Designing a minibinder against a bacterial VOC domain-containing protein

The target is a bacterial VOC domain-containing protein, modelled with this sequence: MMLSYATIGSDDLEKSVPFFSALLETQGATKVFDHPRGGAMFGKDGKLLLGVLTPFDRATASAGNGAMLAFDMPSREAVDAFHAKAIELGGTCEGAPAERGPGFYMAYFRDLDGNKFCACRFG

The starting minibinder is: GAEEDRRNLEDMFRQVEPYRQRIIDNSAAELKAAGGSSAARRAILESLAQSMRNMPEVVRQATNIVLFQ

Predicted starting complex, target first:
Amino acid sequence: MMLSYATIGSDDLEKSVPFFSALLETQGATKVFDHPRGGAMFGKDGKLLLGVLTPFDRATASAGNGAMLAFDMPSREAVDAFHAKAIELGGTCEGAPAERGPGFYMAYFRDLDGNKFCACRFG
Amino acid sequence: GAEEDRRNLEDMFRQVEPYRQRIIDNSAAELKAAGGSSAARRAILESLAQSMRNMPEVVRQATNIVLFQ
Repeated sequence: MMLSYATIGSDDLEKSVPFFSALLETQGATKVFDHPRGGAMFGKDGKLLLGVLTPFDRATASAGNGAMLAFDMPSREAVDAFHAKAIELGGTCEGAPAERGPGFYMAYFRDLDGNKFCACRFG
Repeated sequence: GAEEDRRNLEDMFRQVEPYRQRIIDNSAAELKAAGGSSAARRAILESLAQSMRNMPEVVRQATNIVLFQ
């Protein structure tokens, strides 16, 4: 695992932290600690995973054109459930769960700040 | 300043310890649910051991994040 953790920015942490708390909990990830600048760091299995934070420069957050973070899922059923949960929590569908090539099952969504994500299963 | 940094680190440490404990408690619940399956129990214990080996790095990363990011 060469990538360690990722951070994304939010302009409305009162909405985005609960969004990720509820979404990530379905996959066993929970808040590890609050960031003093604002936001929270989430982790799973003793590893940091994702931070949803006030940007370092405190300017308006942006999704970053072309940026996307993928969550590796333990099954195709988990891909379906994670995507559906993100939409239920107010996220936006960017591609329904589907096989996108032999053994590549993926779904896409954006969070409340427009950051793009993929739930994926290889196999 | 130094006093703010100390307070921020103390706040972070107060949150990381319950997180570490939750990992342990969750593994204990998984072991209870696994019943007598030797393979399942071994996998749970190996995962717990790895999570505990990860925790010093979590603390190191959290310190850096709190102070410099």

Every structure here, and every verdict on whether a mutation helps or hurts binding, is computed rather than measured.

The first variant puts Ile23Val in the binder's first helix and Met55Glu in its second. Both original residues only graze the target's Gly46. The variant is predicted to bind more weakly than its parent, the best design so far. It has no reliable bound structure, so contacts cannot explain the loss.

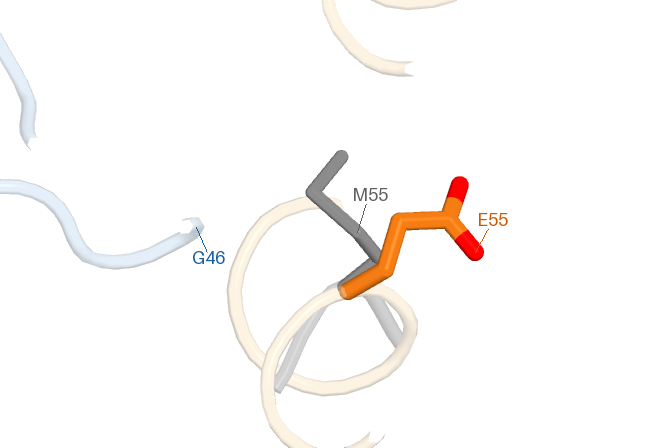
Met55Glu beside target Gly46, with the old side chain in gray, the new one in orange and the target in blue. Here and below, any dashes link polar atoms that lie close in one sampled model; only those that persist from model to model count as bonds in the text.

Next come Met12Arg and Val16Met in the first helix. Met12 rests against target Phe33, while Val16 brushes that ring and Val32. Predicted affinity falls sharply, and the binder's placement becomes uncertain. A charge may be unwelcome in this hydrophobic patch, though the two mutations cannot be separated.

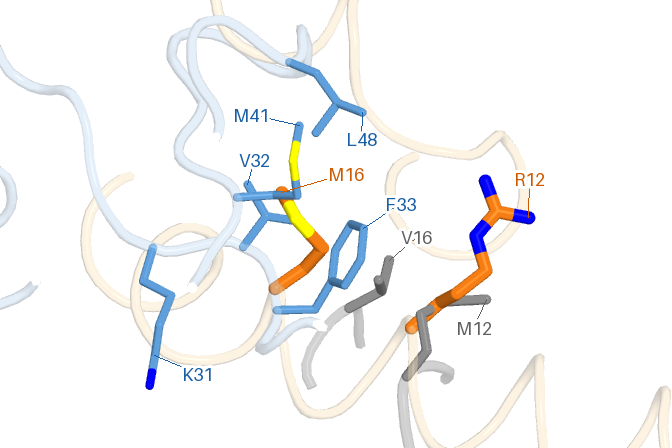
Met12Arg and Val16Met, laid onto the parent's pose near target Val32, Phe33 and Met41.

Gln15Glu and Val66Leu change one residue in each helix. Gln15 touches target Phe33 and Asp34, hydrogen bonding to the latter's backbone, and Val66 meets target Phe33 and Pro36. Binding is expected to be strongly disfavoured. No dependable complex emerges, but Asp34 could repel the glutamate, and leucine could crowd its neighbours.

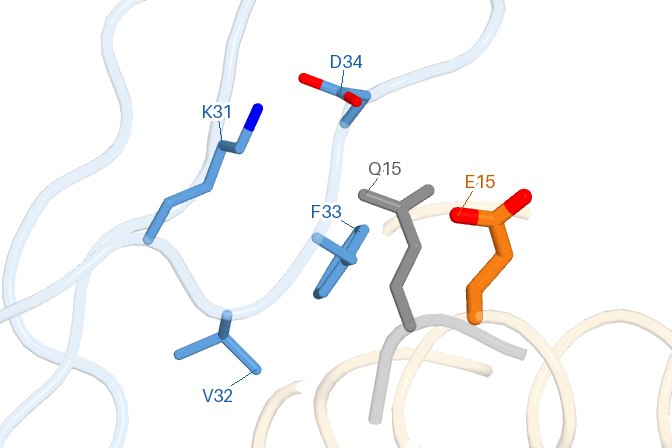
Gln15Glu alongside target Val32, Phe33 and Asp34.

Ser51His and Gln61Tyr both sit in the second helix. Ser51 hydrogen bonds to the backbone of target Asp45, while Gln61 bonds to target Ser4 and lies against Tyr5 and Leu48. My read is a large loss in predicted affinity. The binding mode is unresolved; perhaps rigid rings cannot reproduce those hydrogen bonds.

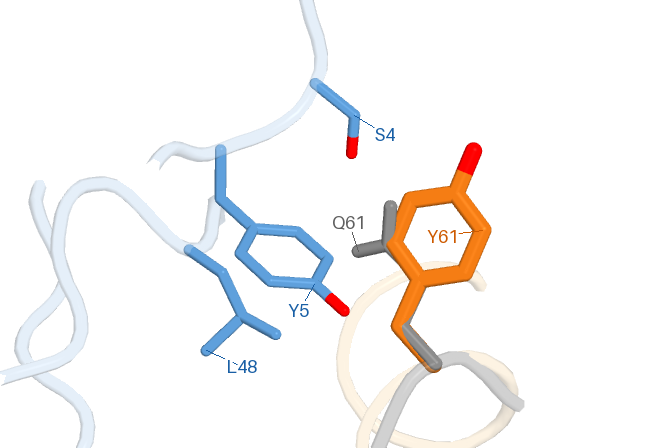
Gln61Tyr with target Ser4, Tyr5 and Leu48.

Arg22Lys comes with Ile65Leu. In the first helix, Arg22 hydrogen bonds to the backbone of target Lys31. In the second, Ile65 nestles among target Tyr5, Phe33 and Met41, its backbone bonding to His35. The model suggests binding is about the same, so the parent stays. Leu65 keeps those contacts, Lys22 merely skims target Thr30, and binder Val16 settles against Phe33, possibly offsetting the lost bond.

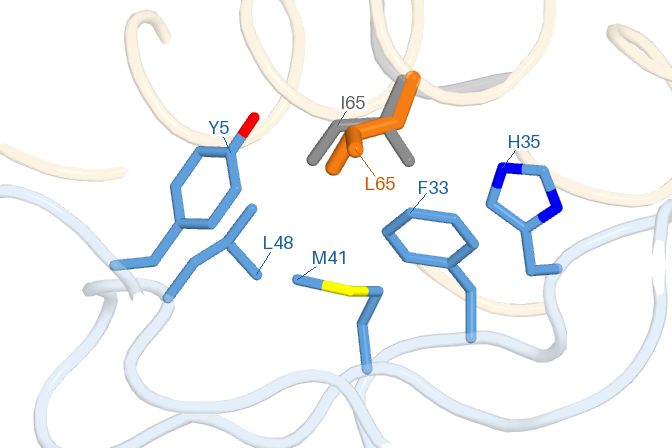
Ile65Leu among target Tyr5, Phe33, His35 and Met41.

Ile65Met revisits that position alongside Ala62Ser, which replaces a second-helix alanine lying against target Phe33. The computed interface is likely worse than the parent's, with no trustworthy structure to inspect. Serine's hydroxyl may suit the ring poorly, or flexible methionine may fit less snugly than isoleucine or leucine.

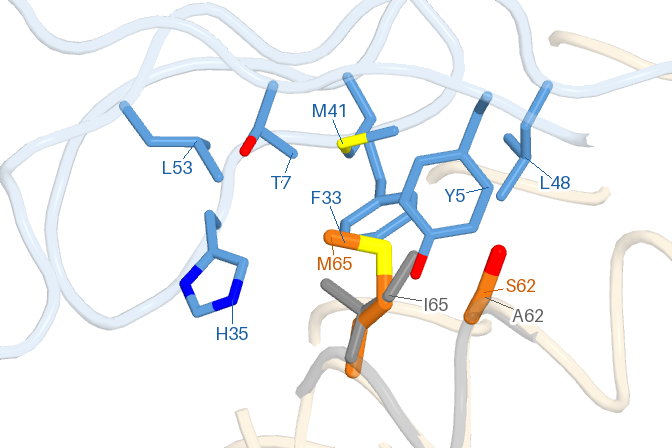
Ala62Ser and Ile65Met near target Tyr5, Phe33 and Met41.

Gln15Glu returns with Phe68Ile. Gln15 bonds to the backbone of target Asp34, while Phe68, at the end of the second helix, just reaches target Phe56. This variant is modelled as the weaker binder, and its position is uncertain. Both variants carrying Glu15 lose ground, which fits charge repulsion, although neither tests it alone.

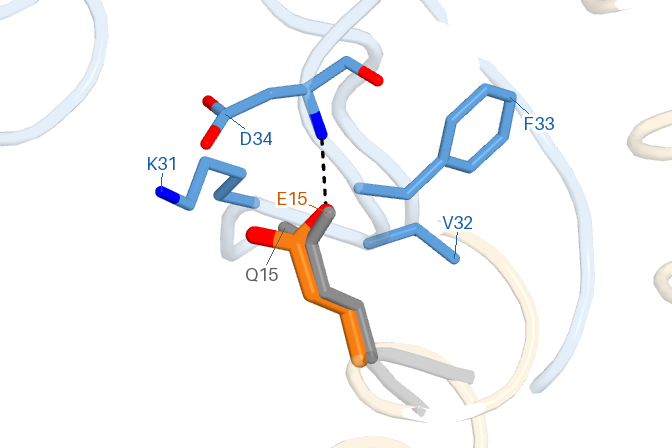
Gln15Glu beside the target stretch from Lys31 to Asp34.

Val58Glu and Ile65Val alter the second helix, where Val58 covers target Gly46, Lys47 and Leu48, and Ile65 meets target Tyr5, Phe33 and Met41. Computed affinity drops steeply, leaving no convincing complex. Burying a carboxylate is probably costly, and shortening residue 65 may loosen the packing too.

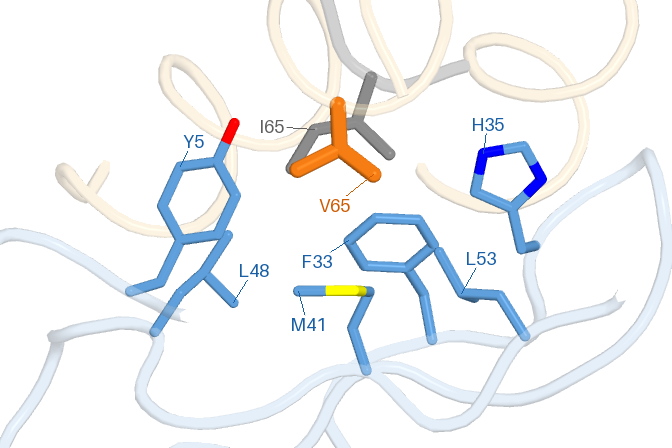
Ile65Val with target Tyr5, Phe33, His35 and Met41.

Asn8Leu joins Val16Met in the first helix. Asn8 leans on target Pro36, and Val16 lightly touches target Val32 and Phe33. Binding is predicted to be disfavoured. Leu8 keeps Pro36, Met16 presses against Phe33, and binder Tyr19 and Ser47 reach target Thr30 and Asp45, respectively. However, binder Met12 loses Phe33, Tyr19 loses its bond to target Gly46, and binder Val58 leaves target Lys47. The new contacts may be displacing more useful ones.

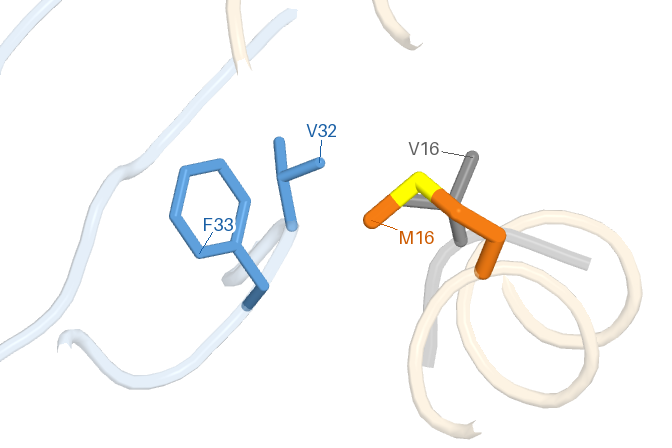
Val16Met next to target Val32 and Phe33.

Ala62Thr is a single mutation at the alanine facing target Phe33. The calculation points to a large loss of affinity, and no bound arrangement is credible. Threonine adds a hydroxyl and a methyl close to the backbone, so the helix probably sits too near the ring to accommodate them.

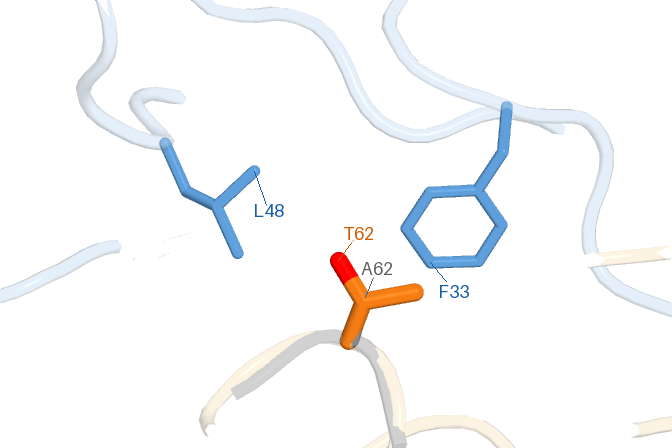
Ala62Thr with target Phe33 and Leu48.

Asn8Gln and Val16Ser change the binder's contact with target Pro36 and its glancing touch on Val32 and Phe33. According to the model, binding is likely much diminished. The geometry is unresolved, but serine removes hydrophobic surface and is a modest helix former, either of which could matter.

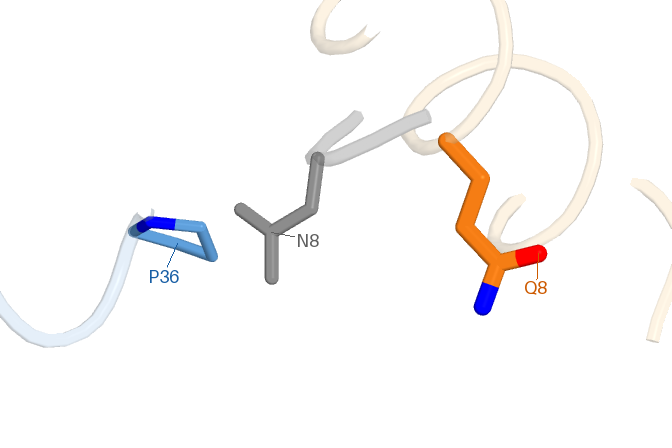
Asn8Gln, laid onto the parent's pose beside target Pro36.

Ser47Arg replaces a second-helix serine that has no consistent contact with the target. The predicted interface is likely better, and this variant becomes the parent. Arg47 lies along target Asp45 and forms a salt bridge with it. Its length and positive charge apparently let it engage an acidic loop residue that serine cannot reliably reach.

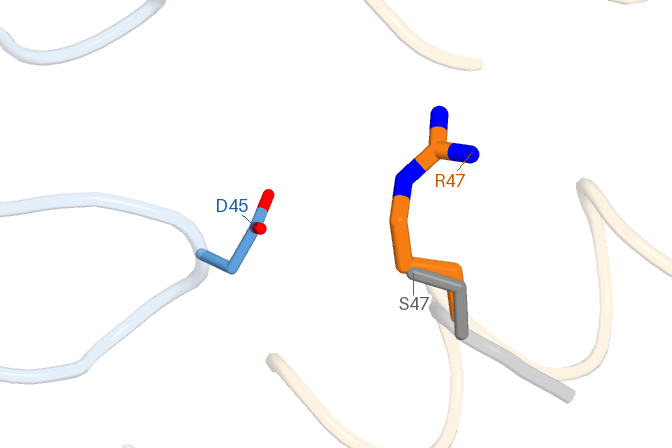
Ser47Arg with target Asp45.

Ser51Ala and Val58Leu follow. In this parent, Ser51 touches target Asp45 and bonds to its backbone, while Val58 contacts target Gly46 and Lys47. The variant is predicted to be a far stronger binder, and both mutations carry forward. Ala51 still touches Asp45 without the hydrogen bond, and Leu58 adds target Val32 and Leu48. Leucine plausibly fills the hydrophobic space better while alanine steadies the helix, but their shares are unknown.

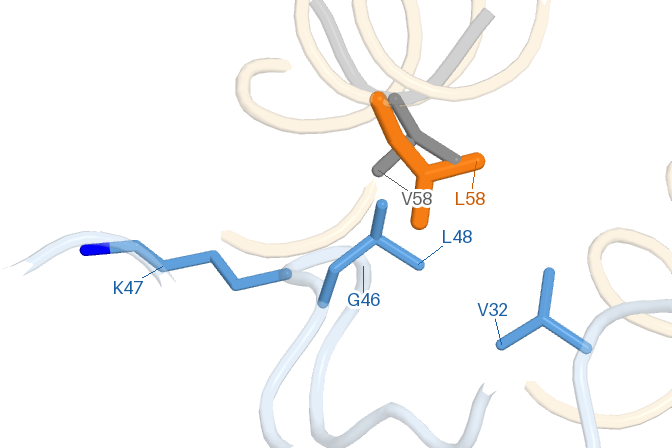
Val58Leu among target Val32, Gly46, Lys47 and Leu48.

Gln61Phe is paired with Ile65Val. Gln61 bonds to target Ser4 and touches Tyr5 and Leu48, while Ile65 now rests on target Tyr5 and Phe33. Expected affinity decreases greatly. Phe61 only grazes the glutamine's partners, whereas Val65 keeps its contacts and adds target Met41. Losing the Ser4 bond is a plausible cause, though valine also featured in an earlier loss.

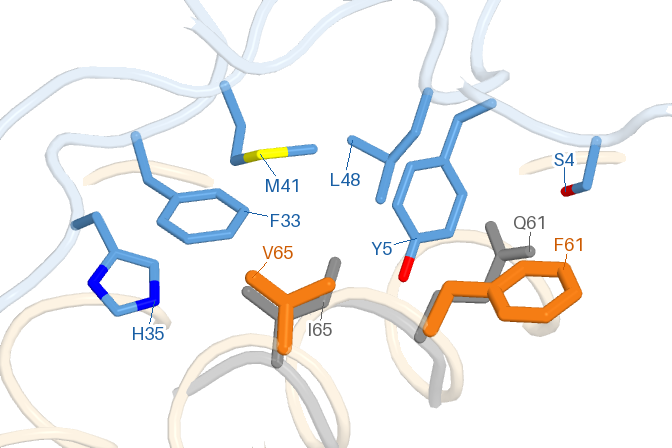
Gln61Phe and Ile65Val near target Ser4, Tyr5, Phe33 and Met41.

Ile23Glu and Ala51Arg face the same target loop: Ile23 brushes Asp45 and Gly46, and Ala51 sits against Asp45. In the model, binding is strongly disfavoured. Arg51 gains a salt bridge to Asp45, but binder Arg47 loses its packing there, and binder Gln61 leaves target Leu48. Glu23 also brings a negative charge near Asp45. Crowding and repulsion may outweigh the new bridge.

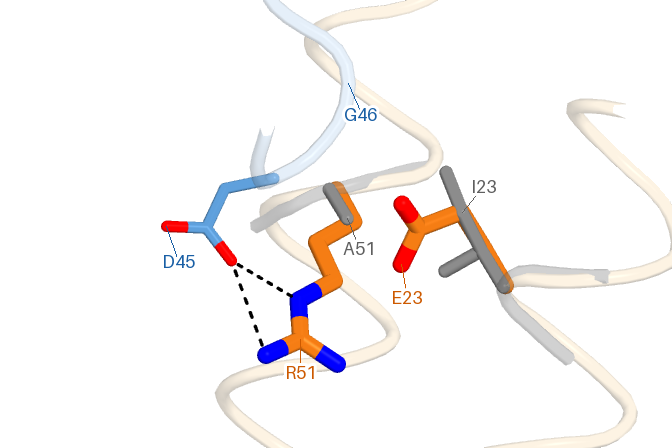
Ile23Glu and Ala51Arg beside target Asp45 and Gly46.

Arg47His comes with Gln69Thr at the binder's tail. Arg47 pairs with target Asp45, while Gln69 hydrogen bonds to target Tyr5 and, through its own backbone, to Arg37. I read the prediction as a probable loss of affinity. His47 trades the salt bridge for a hydrogen bond, and Thr69 keeps only the Arg37 bond. Less charge and shorter reach could both contribute.

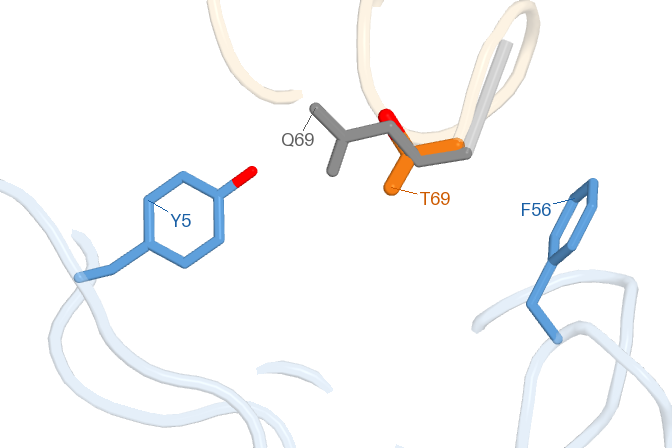
Gln69Thr with target Tyr5 and Phe56.

Met12Phe and Ala62Leu change two residues that meet target Phe33 from different helices. The model says binding likely suffers badly, and it cannot place the binder with confidence. Added bulk around the ring is the likely problem, consistent with Ala62Thr.

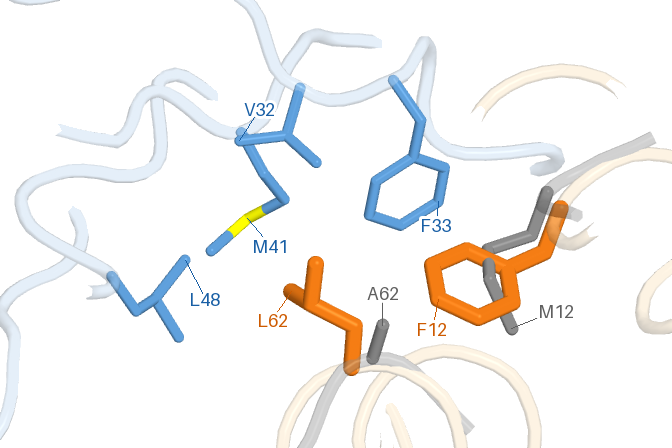
Met12Phe and Ala62Leu around target Val32, Phe33, Met41 and Leu48.

Arg22Met accompanies Ala51Thr. Arg22 now hydrogen bonds to target Thr30 and the Lys31 backbone, and Ala51 touches target Asp45. The modelled interface is likely worse than the parent's. Met22 rests on Thr30 with neither bond. Thr51 still meets Asp45, but binder Arg47 and Gln61 lose packing against target Asp45 and Leu48, respectively. The Ala51Arg variant shows the same losses, suggesting that position 51 has little spare room.

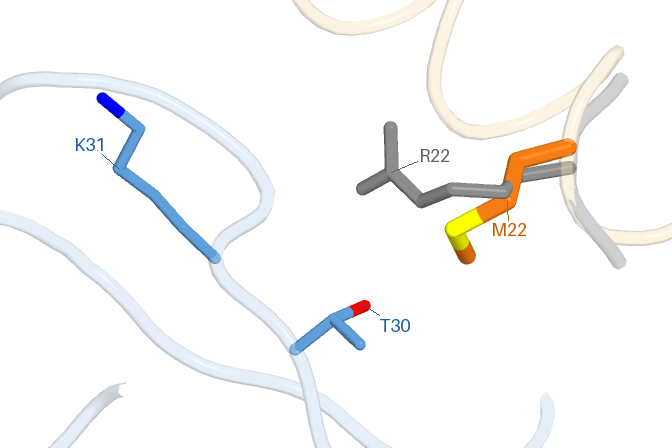
Arg22Met beside target Thr30 and Lys31.

Pro18Gly is combined with Gln61Lys. Pro18, in the first helix, makes no lasting target contact, while Gln61 bonds to target Ser4 and touches Tyr5 and Leu48. The variant is predicted to be the stronger binder and becomes the parent. Lys61 keeps only the Ser4 bond, and Gly18 stays off the interface. Binder Tyr19, however, gains a bond to the backbone of target Lys44 and packs against Gly46. Removing proline may let this neighbouring tyrosine settle, though neither mutation is tested alone.

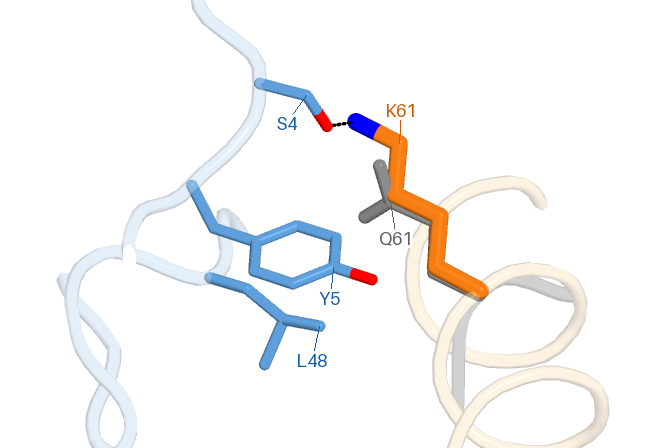
Gln61Lys with target Ser4, Tyr5 and Leu48.

The best design carries Pro18Gly, Ser47Arg, Ser51Ala, Val58Leu and Gln61Lys, and is predicted to bind far better than the start, with a confidently modelled interface: GAEEDRRNLEDMFRQVEGYRQRIIDNSAAELKAAGGSSAARRAILERLAQAMRNMPELVRKATNIVLFQ

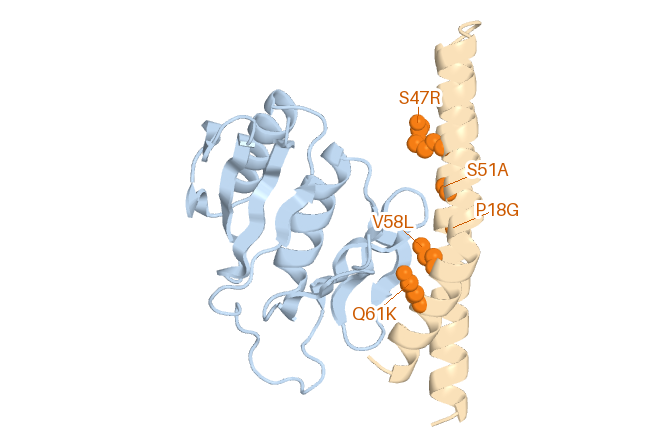
The final complex, with the target in pale blue, the binder in pale orange and the mutated side chains as orange spheres.

The predictions favor a binder that fits closely around target Phe33, using hydrophobic side chains at positions 12, 16, 62, 65 and 66. Alanine is preferred at 62, where every variant with a larger residue fares worse. Isoleucine suits 65, and leucine appears tolerated. At binder position 58, the favored design has a leucine reaching target Val32 and Leu48.

Around that core, the predictions favor arginine at 47 and a small residue at 51, both facing target Asp45. They also favor a long, flexible hydrogen bond donor at 61 for target Ser4. Binder Gln15, Tyr19, Arg22 and Asn54 bond to the target's backbone, and binder Gln69 bonds to target Tyr5. Most mutations come in pairs, so the cautions are tentative: avoid charges at binder positions 12 and 58, acidic side chains near target Asp34 and Asp45, aromatic rings at binder position 61, and new contacts that come at the expense of existing packing.